A phenylalanine on a loop, beside helices rich in acidic side chains, marks the binding site on the target, a putative addiction module antidote protein from Ottowia beijingensis. The binder is a nanobody of 113 residues. All structures and binding effects here are computed from modelled interfaces, and none is measured.

Target sequence: MALELQDEQRTIRIKTRPFDMANYLGSEAEITEYLRQALEDGDPAELAAALGDIARARGMTQLARDTGLSRESLYESLSGERAPSSETLFKVIRAMGYKLSLQARP

Starting nanobody: QVQLQESGGGLVQAGGSLRLSCAASGNRSSLFLMGWYRQAPGKEREFVAAISSLGSTNYADSVKGRFTISRDNAKNTVYLQMNSLKPEDTAVYYCASGAGRYWGQGTQVTVSS

This is the structural model for those sequences.
């Protein structure tokens, strides 16, 4: 219980801190634009961090159900500390209701 | 790589106003959410205000009604208009982005009674 409360208090502090990105992703338009920017930037670790922000805004438990991944695995994979596997990226993006498409460069 | 440069700090009488600016550069997603923190000597850094690239804002209760955050996306610049300043507002004000991953060097605001 004490360790659980510390983890929940840390998560609550992140979610309730006004500067938590998840607090500014309350609409599909905001989520879509944020994800579009992260994809265009082209840094896989930054993309993972952005997906983590979106996951916290939408609910990490629901994402775990929809991807079949544990909450712990999602927290680790979407921390932004390193690039996640392509399998994880595809699962998460699809679970969020997006699909990837290609646009040829000029 | 994100660079944040604050300006506009200074000395002002209680009841006065200052406008802080934060010129930013970096990839777009790291600048999606930008904001201001402040730190008085011997205290923890505290949240002041934040704004997203789509215009959503949030303010600390202690500054609501006195401070206004705004941004110019074309210039990648965020502003903090500070009105009705109090001695308690004295602090170093830091620009931040990337949900707190990137910080500027800070600009001193001193409000004399």
């Amino acid at each position: 219980m004490a360790l659980e409360l510390q983890d929940e208090q840390r998560t609550i502090r992140i979610k309730t801190r006004p500067f938590d990105m998840a607090n500014y992703l309350g609409s599909e338009a905001e989520i879509t634009e944020y994800l579009r920017q992260a994809l265009e930037d082209g840094d896989p670790a930054e993309l993972a961090a952005a997906l983590g922000d979106i996951a916290r805004a939408r609910g990490m438990t629901q994402l775990a159900r929809d991807t079949g991944l544990s909450r712990e695995s999602l927290y680790e994979s979407l921390s932004g500390e390193r690039a996640p596997s392509s399998e994880t990226l595809f699962k998460v993006i699809r679970a969020m209701g997006y699909k990837l498409s290609l646009q040829a460069r000029p | 790589q994100v660079q944040l440069q604050e300006s506009g700090g200074g000395l002002v009488q209680a009841g006065g106003s200052l406008r802080l600016s934060c010129a930013a550069s970096g990839n777009r997603s790291s600048l999606f959410l930008m904001g201001w923190y402040r730190q008085a000597p011997g205290k923890e850094r505290e949240f002041v205000a934040a704004i997203s690239s789509l215009g959503s804002t949030n303010y600390a209760d202690s500054v609501k009604g006195r401070f206004t955050i705004s941004r110019d996306n074309a210039k990648n610049t965020v502003y903090l208009q500070m009105n009705s300043l109090k001695p308690e507002d004295t602090a170093v004000y830091y620009c931040a982005s990337g949900a707190g991953r990137y910080w500027g060097q800070g600009t001193q605001v001193t409000v004399s009674s």

Numbering runs sequentially along each chain, not by an antibody scheme. In the starting model, the binder's framework and nearby residues gather around that phenylalanine, the target's Phe19. CDR1 lies along the target's Met21, Tyr34, Gln37 and Asp41, CDR2 meets its Tyr24, Glu30 and Glu33, and CDR3 reaches its Glu46. Each trial edits the working design, the best nanobody so far, and is compared with it.

Trial 1 puts serine in place of Ala99, a CDR3 residue that only grazes the target's Phe19 and Met21. After this edit the binder is predicted to bind tighter, and Ser99 is carried forward. The serine hydrogen-bonds to the backbone of the target's Met21, and adding a polar link with so little bulk may explain the gain in this setting.

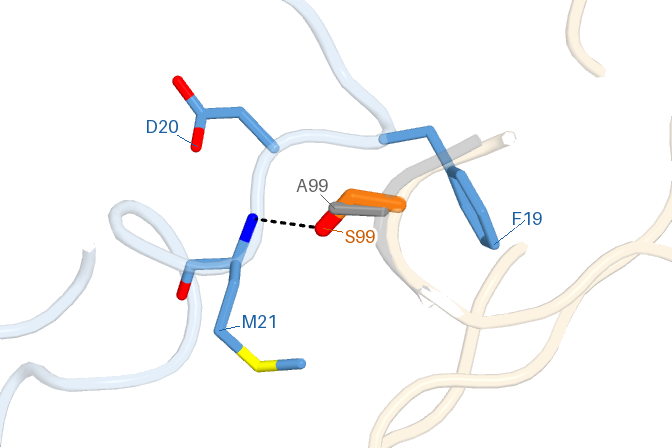
Serine in place of Ala99 near the target's Phe19, Asp20 and Met21, with the old side chain gray, the new one orange and target residues blue. In every panel, a dashed line is a polar contact in that particular model; the text goes by what most predictions agree on, which may be fewer bonds.

Trial 2 puts histidine in place of Ser29 and isoleucine in place of Leu54. Ser29 rests against the target's Tyr34, Gln37 and Ala38 and hydrogen-bonds to its Asp41, while Leu54 lies on its Glu30 and Glu33. Relative to the working design, this is a poorer predicted binder. Both positions keep their partners, with His29 adding the target's Glu46 and Ile54 its Ala29, so the contacts do not explain the loss.

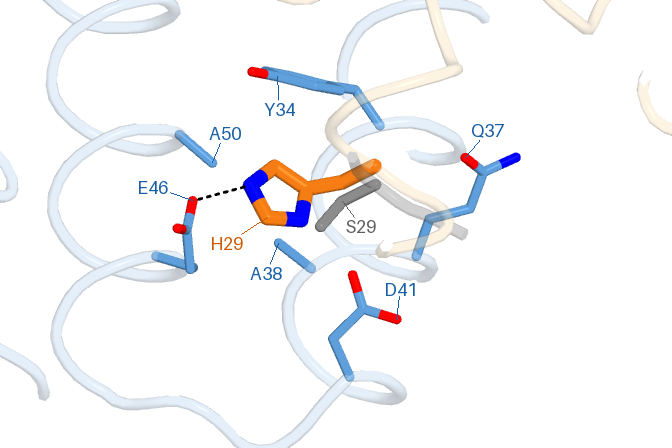
Histidine in place of Ser29, with the target's Tyr34, Gln37, Ala38, Asp41 and Glu46.

Trial 3 puts glutamate in place of Arg28 and lysine in place of Leu54. Arg28 touches the target's Gln37, forms a salt bridge with its Glu40 and makes a backbone hydrogen bond to its Asp41, and Leu54 contacts its Glu30 and Glu33. The model says the pair greatly weakens the interface. No reliable pose emerges. Glu28 may be repelled by the target's acids, but the lysine could also contribute.

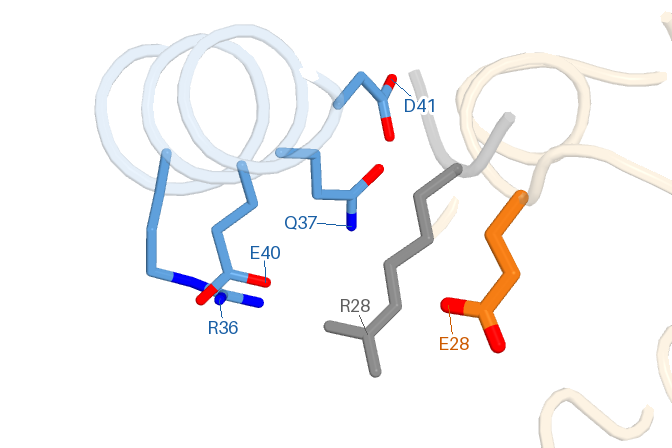
Glutamate in place of Arg28, laid onto the earlier pose beside the target's Arg36, Gln37, Glu40 and Asp41.

Trial 4 puts leucine in place of Ser29, the hydrogen-bond partner of the target's Asp41, and alanine in place of Leu33, which nestles against the target's Phe19, Met21 and Tyr24. The prediction is that these edits severely impair binding. The model cannot place this binder with confidence. Losing a hydroxyl at a polar spot and shrinking a side chain at a hydrophobic one are both plausible causes.

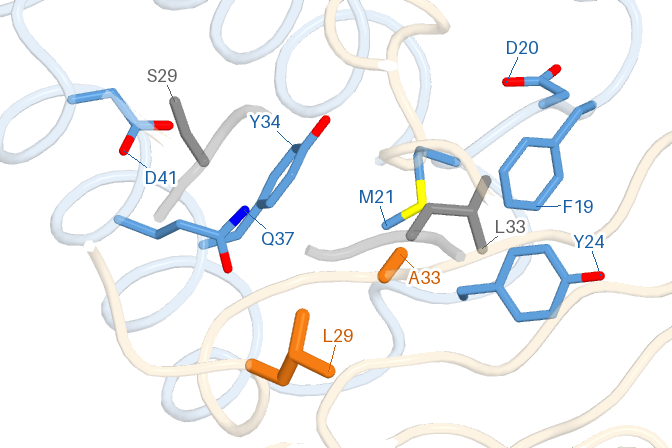
Alanine in place of Leu33 and leucine in place of Ser29, with the target's Phe19, Met21, Tyr24, Tyr34 and Asp41.

Trial 5 puts histidine in place of Phe32 and valine in place of Ser97. Phe32 lies against the target's Met21, Glu33, Tyr34 and Gln37, and Ser97 just brushes its Phe19. After these edits the binder is expected to bind about as before, and the working design stands. His32 keeps most of the packing and hydrogen-bonds to the target's Glu30 and Gln37, while Val97 remains marginal. One flat ring may be able to stand in for another.

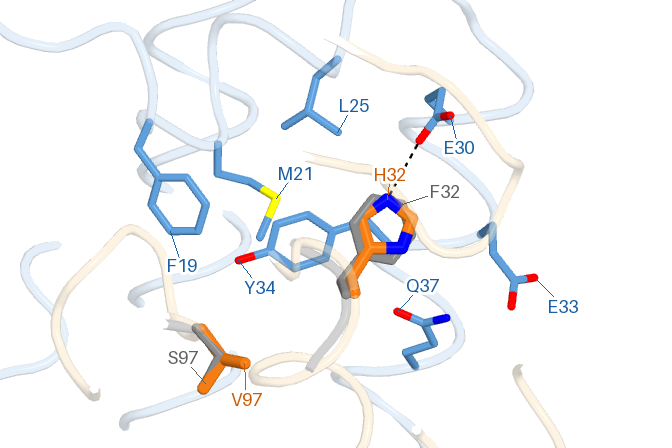
Histidine in place of Phe32 and valine in place of Ser97, with the target's Phe19, Met21, Glu30, Tyr34 and Gln37.

Trial 6 puts phenylalanine in place of Leu31 and asparagine in place of Gly98, neither of which has a lasting contact with the target. The result is a better predicted binder than the working design, and both edits are kept. Asn98 settles against the target's Met21, while Phe31 still has no steady partner. The binder's Asn27 gains a hydrogen bond to the target's Asp43, and its Arg28 loses the salt bridge. Extra cover for Met21 may help, though neither edit is tested alone.

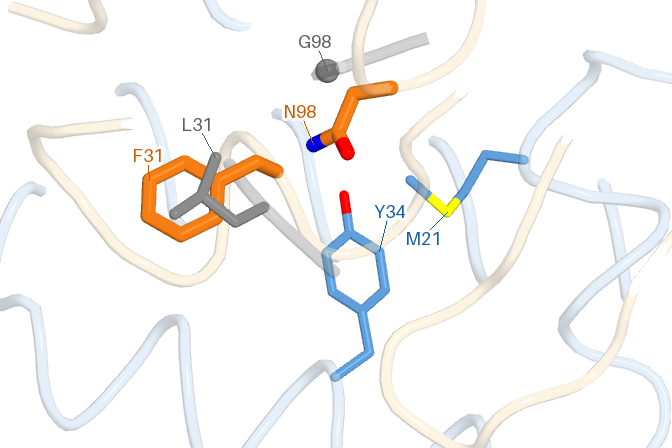
Asparagine in place of Gly98 and phenylalanine in place of Leu31, with the target's Met21 and Tyr34.

Trial 7 puts leucine in place of Arg28, which now touches the target's Gln37 and makes a backbone hydrogen bond to its Asp41. The modelled interface stays about as strong, and the edit is not adopted. The pose shifts, Leu28 leans on the target's Asp41, and the binder's Phe32 gains contacts as its Asn27 and Ser29 lose some. A positive charge here seems dispensable.

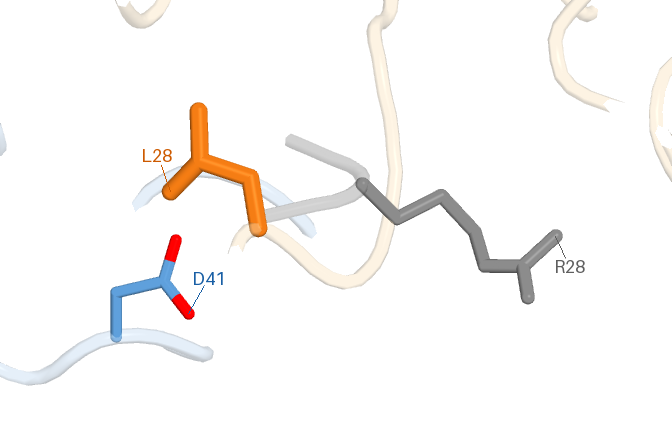
Leucine in place of Arg28 beside the target's Asp41, with the old binder laid onto the new pose.

Trial 8 puts glutamine in place of Ser30, which hydrogen-bonds to the target's Glu46, and leucine in place of Ser97, at the fringe of the target's Phe19. Together they are predicted to impair binding. Gln30 meets the target's Arg36 and Gln37 instead, and Leu97 adds no real contact. The binder's Arg28 gains salt bridges, but its backbone bond to the target's Asp41 goes, as do Asn27's contacts. This rearrangement of CDR1 may cost more than it returns.

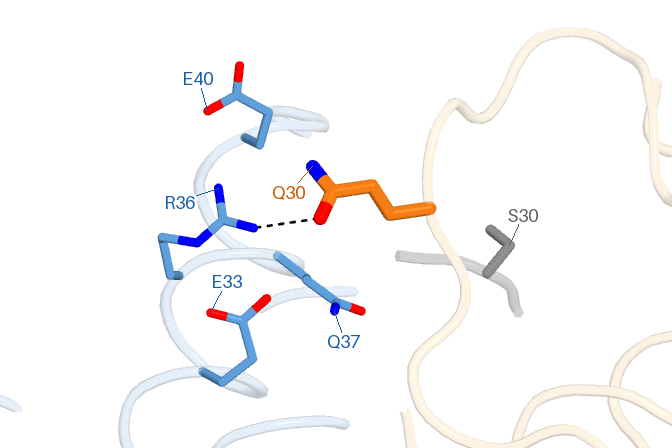
Glutamine in place of Ser30 near the target's Glu33, Arg36, Gln37 and Glu40, with the old binder laid onto the new pose.

Trial 9 puts arginine in place of Asn98, which rests on the target's Met21, and asparagine in place of Ser99, which bonds to that methionine's backbone. After these edits the binder is expected to bind more loosely. Asn99 keeps the bond and adds packing, while Arg98 leaves the methionine for a salt bridge with the target's Glu46. The binder's Ser30 loses its bond to that glutamate, so the bridge may merely displace an existing interaction.

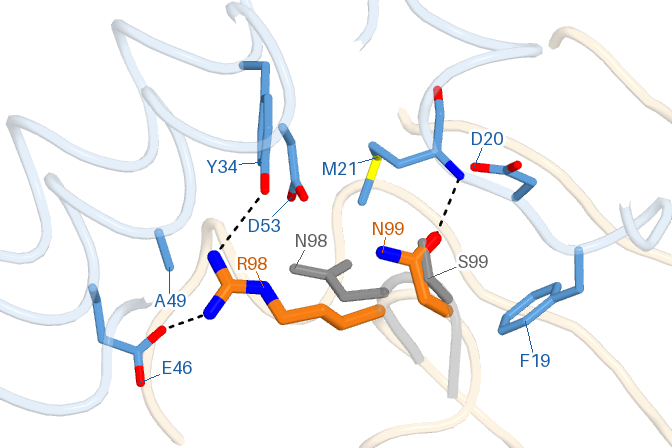
Asparagine in place of Ser99 and arginine in place of Asn98, with the target's Phe19, Met21, Glu46 and Asp53.

Trial 10 puts leucine in place of Met34 and asparagine in place of Gly100, both in only glancing contact with the target's Phe19. Relative to the working design, the pair makes a better predicted binder, and both edits go forward. Asn100 now packs against that ring, while Leu34 stays peripheral. Fuller enclosure of Phe19 could contribute, even though the binder's Arg101 comes near the like charge of the target's Arg56.

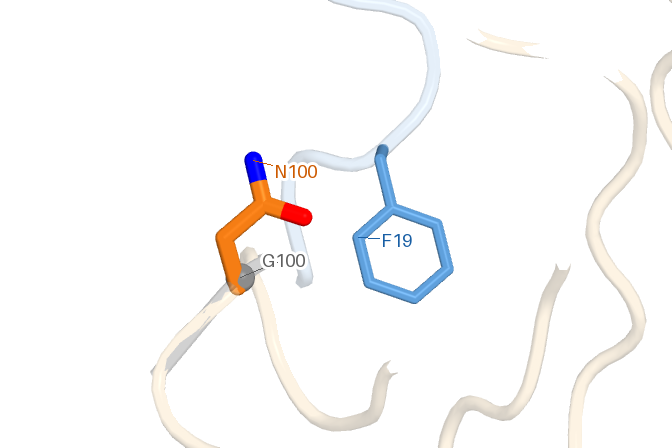
Asparagine in place of Gly100, with the target's Phe19.

Trial 11 puts asparagine in place of Ser99, bonded to the backbone of the target's Met21, and proline in place of Asn100, which lies on the target's Phe19. The model says this weakens the interface. Both contacts survive, and Asn99 adds a hydrogen bond to the target's Asp53, so the contacts offer no explanation. Proline may constrain the loop, or asparagine may be too large for position 99.

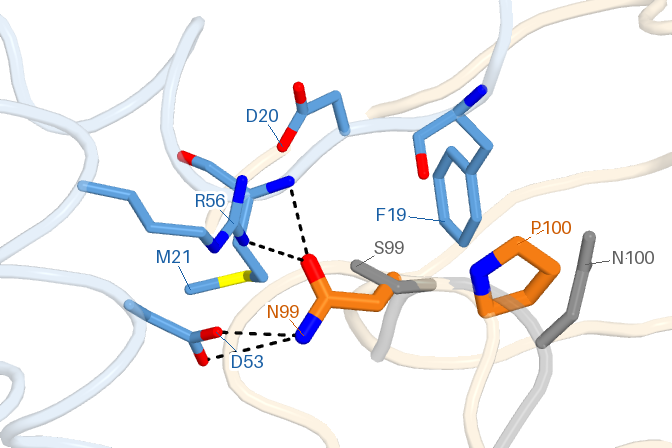
Asparagine in place of Ser99 and proline in place of Asn100, with the target's Phe19, Met21, Asp53 and Arg56.

Trial 12 puts histidine in place of Ser29 and glutamine in place of Phe32. Ser29 sits against the target's Tyr34, Gln37, Ala38 and Asp41, and Phe32 spans its Met21, Leu25, Glu33 and Tyr34. The edits are predicted to impair binding sharply. His29 loses the bonds to the target's Asp41, and Gln32 bonds to its Gln37 but leaves its Met21, as do the binder's Asn98 and Ser99. Both polar anchoring and hydrophobic packing appear to suffer.

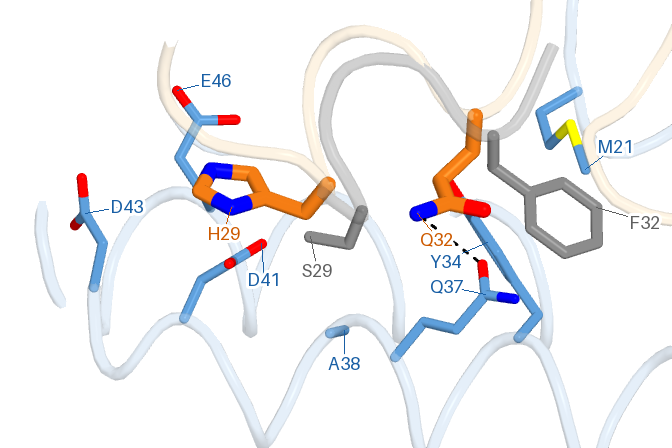
Histidine in place of Ser29 and glutamine in place of Phe32, with the target's Met21, Tyr34, Gln37, Asp41 and Glu46.

Trial 13 puts leucine in place of Phe32, the ring lying across the target's Met21, Leu25, Glu33 and Tyr34. After this edit the binder is expected to bind far more loosely. Leu32 retains only the target's Met21 and Tyr34, and the binder's Ser56 loses its hydrogen bond to the target's Glu30. Hydrophobicity alone seems insufficient without a ring's broad face.

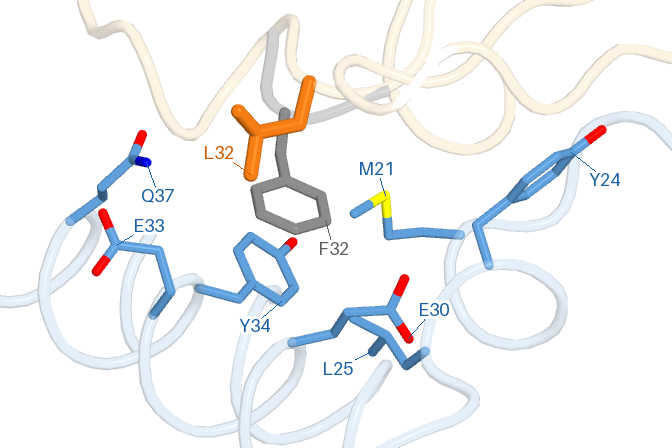
Leucine in place of Phe32, with the target's Met21, Leu25, Glu33 and Tyr34.

Trial 14 puts valine in place of Phe32, on that same patch, and leucine in place of Asn100, against the target's Phe19. This makes a much poorer predicted binder than the working design. Leu100 keeps its contact, but Val32 reaches only the target's Met21 and Tyr34, and the binder's Ser29, Ser53 and Leu54 each lose a partner. The missing ring is a likely cause, though Leu100 may share in it.

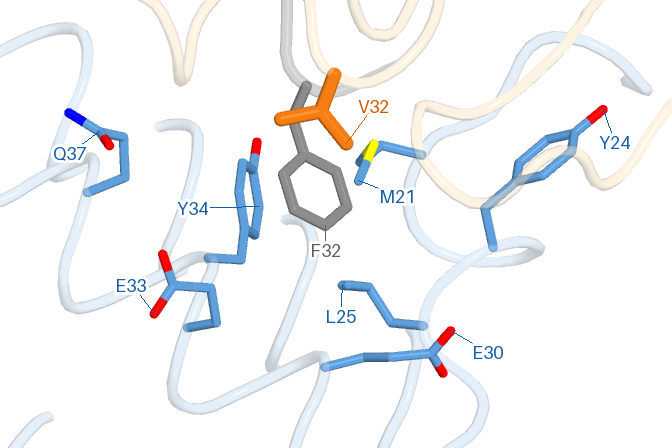
Valine in place of Phe32, with the target's Met21, Leu25, Glu33 and Tyr34.

Trial 15 puts lysine in place of Asn27 and tryptophan in place of Ser56. Asn27 touches the target's Asp41 and hydrogen-bonds to its Asp43, and Ser56 hydrogen-bonds to its Glu30. The modelled interface weakens. Lys27 lies against both aspartates without forming a salt bridge, and Trp56 rests on the target's Tyr24. The new packing may not repay the lost hydrogen bonds.

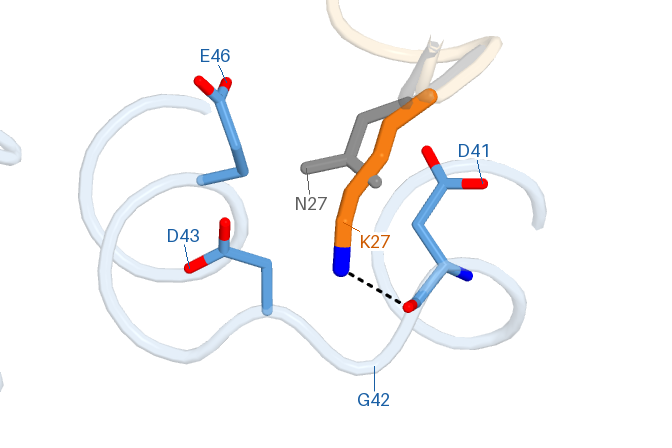
Lysine in place of Asn27, with the target's Asp41, Gly42, Asp43 and Glu46.

Trial 16 puts glycine in place of Asn27 and tyrosine in place of Ser56, the residues bonded to the target's Asp43 and Glu30 respectively. The pair is predicted to impair binding. The pose shifts, neither new residue does more than skim the target, and the binder's Arg28 loses its hold on the target's Gln37 and Asp41. Again, giving up short polar side chains may be the cost.

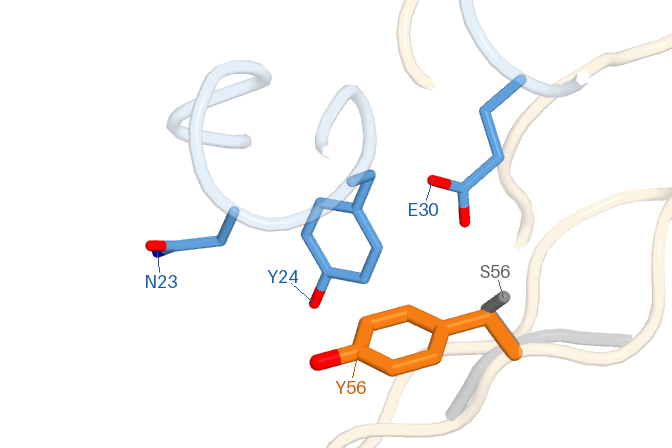
Tyrosine in place of Ser56 near the target's Asn23, Tyr24 and Glu30, with the old binder laid onto the new pose.

Trial 17 puts tyrosine in place of Ser53, which hydrogen-bonds to the target's Gln37, and alanine in place of Ser99, which bonds to the backbone of the target's Met21. After these edits the binder is expected to bind tighter, and both are kept. Tyr53 lies on the target's Glu33, and Ala99 now fits against its Phe19, Asp20 and Met21. The binder's Phe47 and Ala50 move from the target's Phe19 to its Tyr24, and the binder's Tyr37 bonds to the backbone of the target's Pro18. This reseating may explain why the hydroxyl from trial 1 can now be spared, but the two edits' effects cannot be separated.

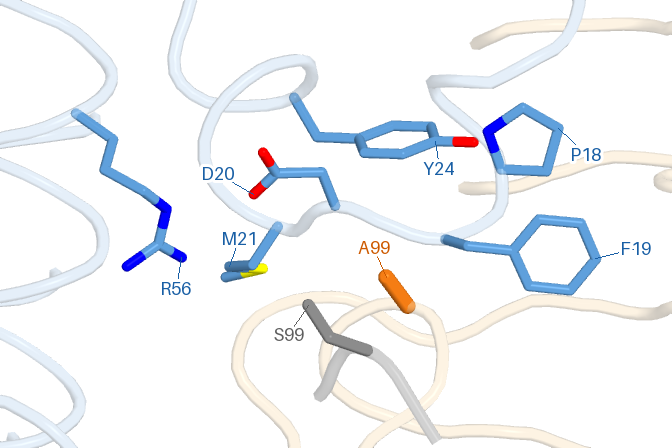
Alanine in place of Ser99, with the target's Pro18, Phe19, Asp20, Met21 and Tyr24.

Trial 18 puts lysine in place of Leu33, which sits against the target's Met21 and Tyr24. Relative to the working design, this is a far poorer predicted binder. Lys33 touches the same residues, but the binder's Tyr37 loses its bond to the target's Pro18, and other packing rearranges. A charge is probably costly on this hydrophobic surface, where no acid pairs with it.

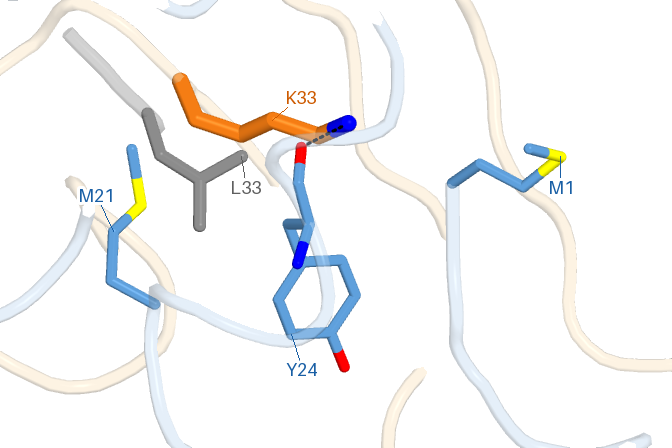
Lysine in place of Leu33, with the target's Met1, Met21 and Tyr24.

Trial 19 puts leucine in place of Phe32, which in the current working design contacts the target's Met21, Glu30, Glu33 and Tyr34. The model says the edit weakens the interface, though less drastically than in trial 13. Leu32 falls short of the target's Glu30, and the binder's Arg28 comes away from the target's Gln37. The ring again seems to fill this space better.

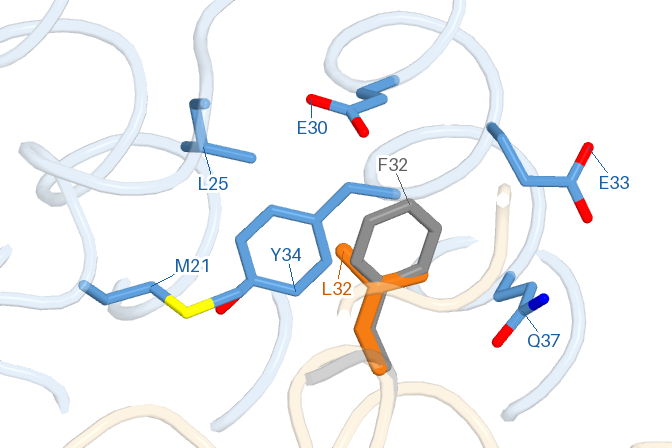
Leucine in place of Phe32, with the target's Met21, Glu30, Glu33, Tyr34 and Gln37.

The best design overall comes from trial 17. It differs from the start by Phe31, Leu34, Tyr53, Asn98 and Asn100, with position 99 back at alanine. It is predicted to bind far better than the starting nanobody, and its interface is modelled with confidence.

Final nanobody: QVQLQESGGGLVQAGGSLRLSCAASGNRSSFFLLGWYRQAPGKEREFVAAISYLGSTNYADSVKGRFTISRDNAKNTVYLQMNSLKPEDTAVYYCASNANRYWGQGTQVTVSS

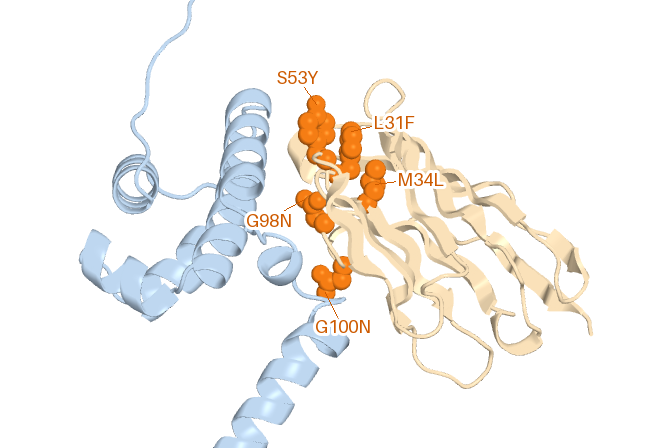
The whole final complex, with the target pale blue, the binder pale orange and the side chains that differ from the start as orange spheres.

The predictions favor a binder that covers the target's hydrophobic patch of Phe19, Met21, Tyr24 and Tyr34 closely. Single edits give the clearest guidance: binder position 32 wants an aromatic ring, and position 33 does much better with leucine than with a charged side chain. Histidine at 32 is tolerated in the one pairing tried, whereas every variant without a ring there fares worse. Around the target's Pro18 to Tyr24, the favored design uses framework Tyr37 and Phe47 and compact CDR3 residues, with asparagine at 98 and 100 and alanine or serine at 99. Its Tyr53 and Leu54 extend the packing onto the neighboring helix.

At the acidic rim, the predictions favor keeping short polar side chains on the binder: Ser29 for the target's Asp41, Ser30 for its Glu46, and Asn27 and Ser56 nearby, though this evidence comes from paired edits. Position 28 accepts leucine as well as arginine, but glutamate there is suspect. The things to avoid are charge on the hydrophobic patch, loss of the ring at 32, bulky replacements for the rim serines, and the assumption that an added salt bridge or contact must improve predicted binding.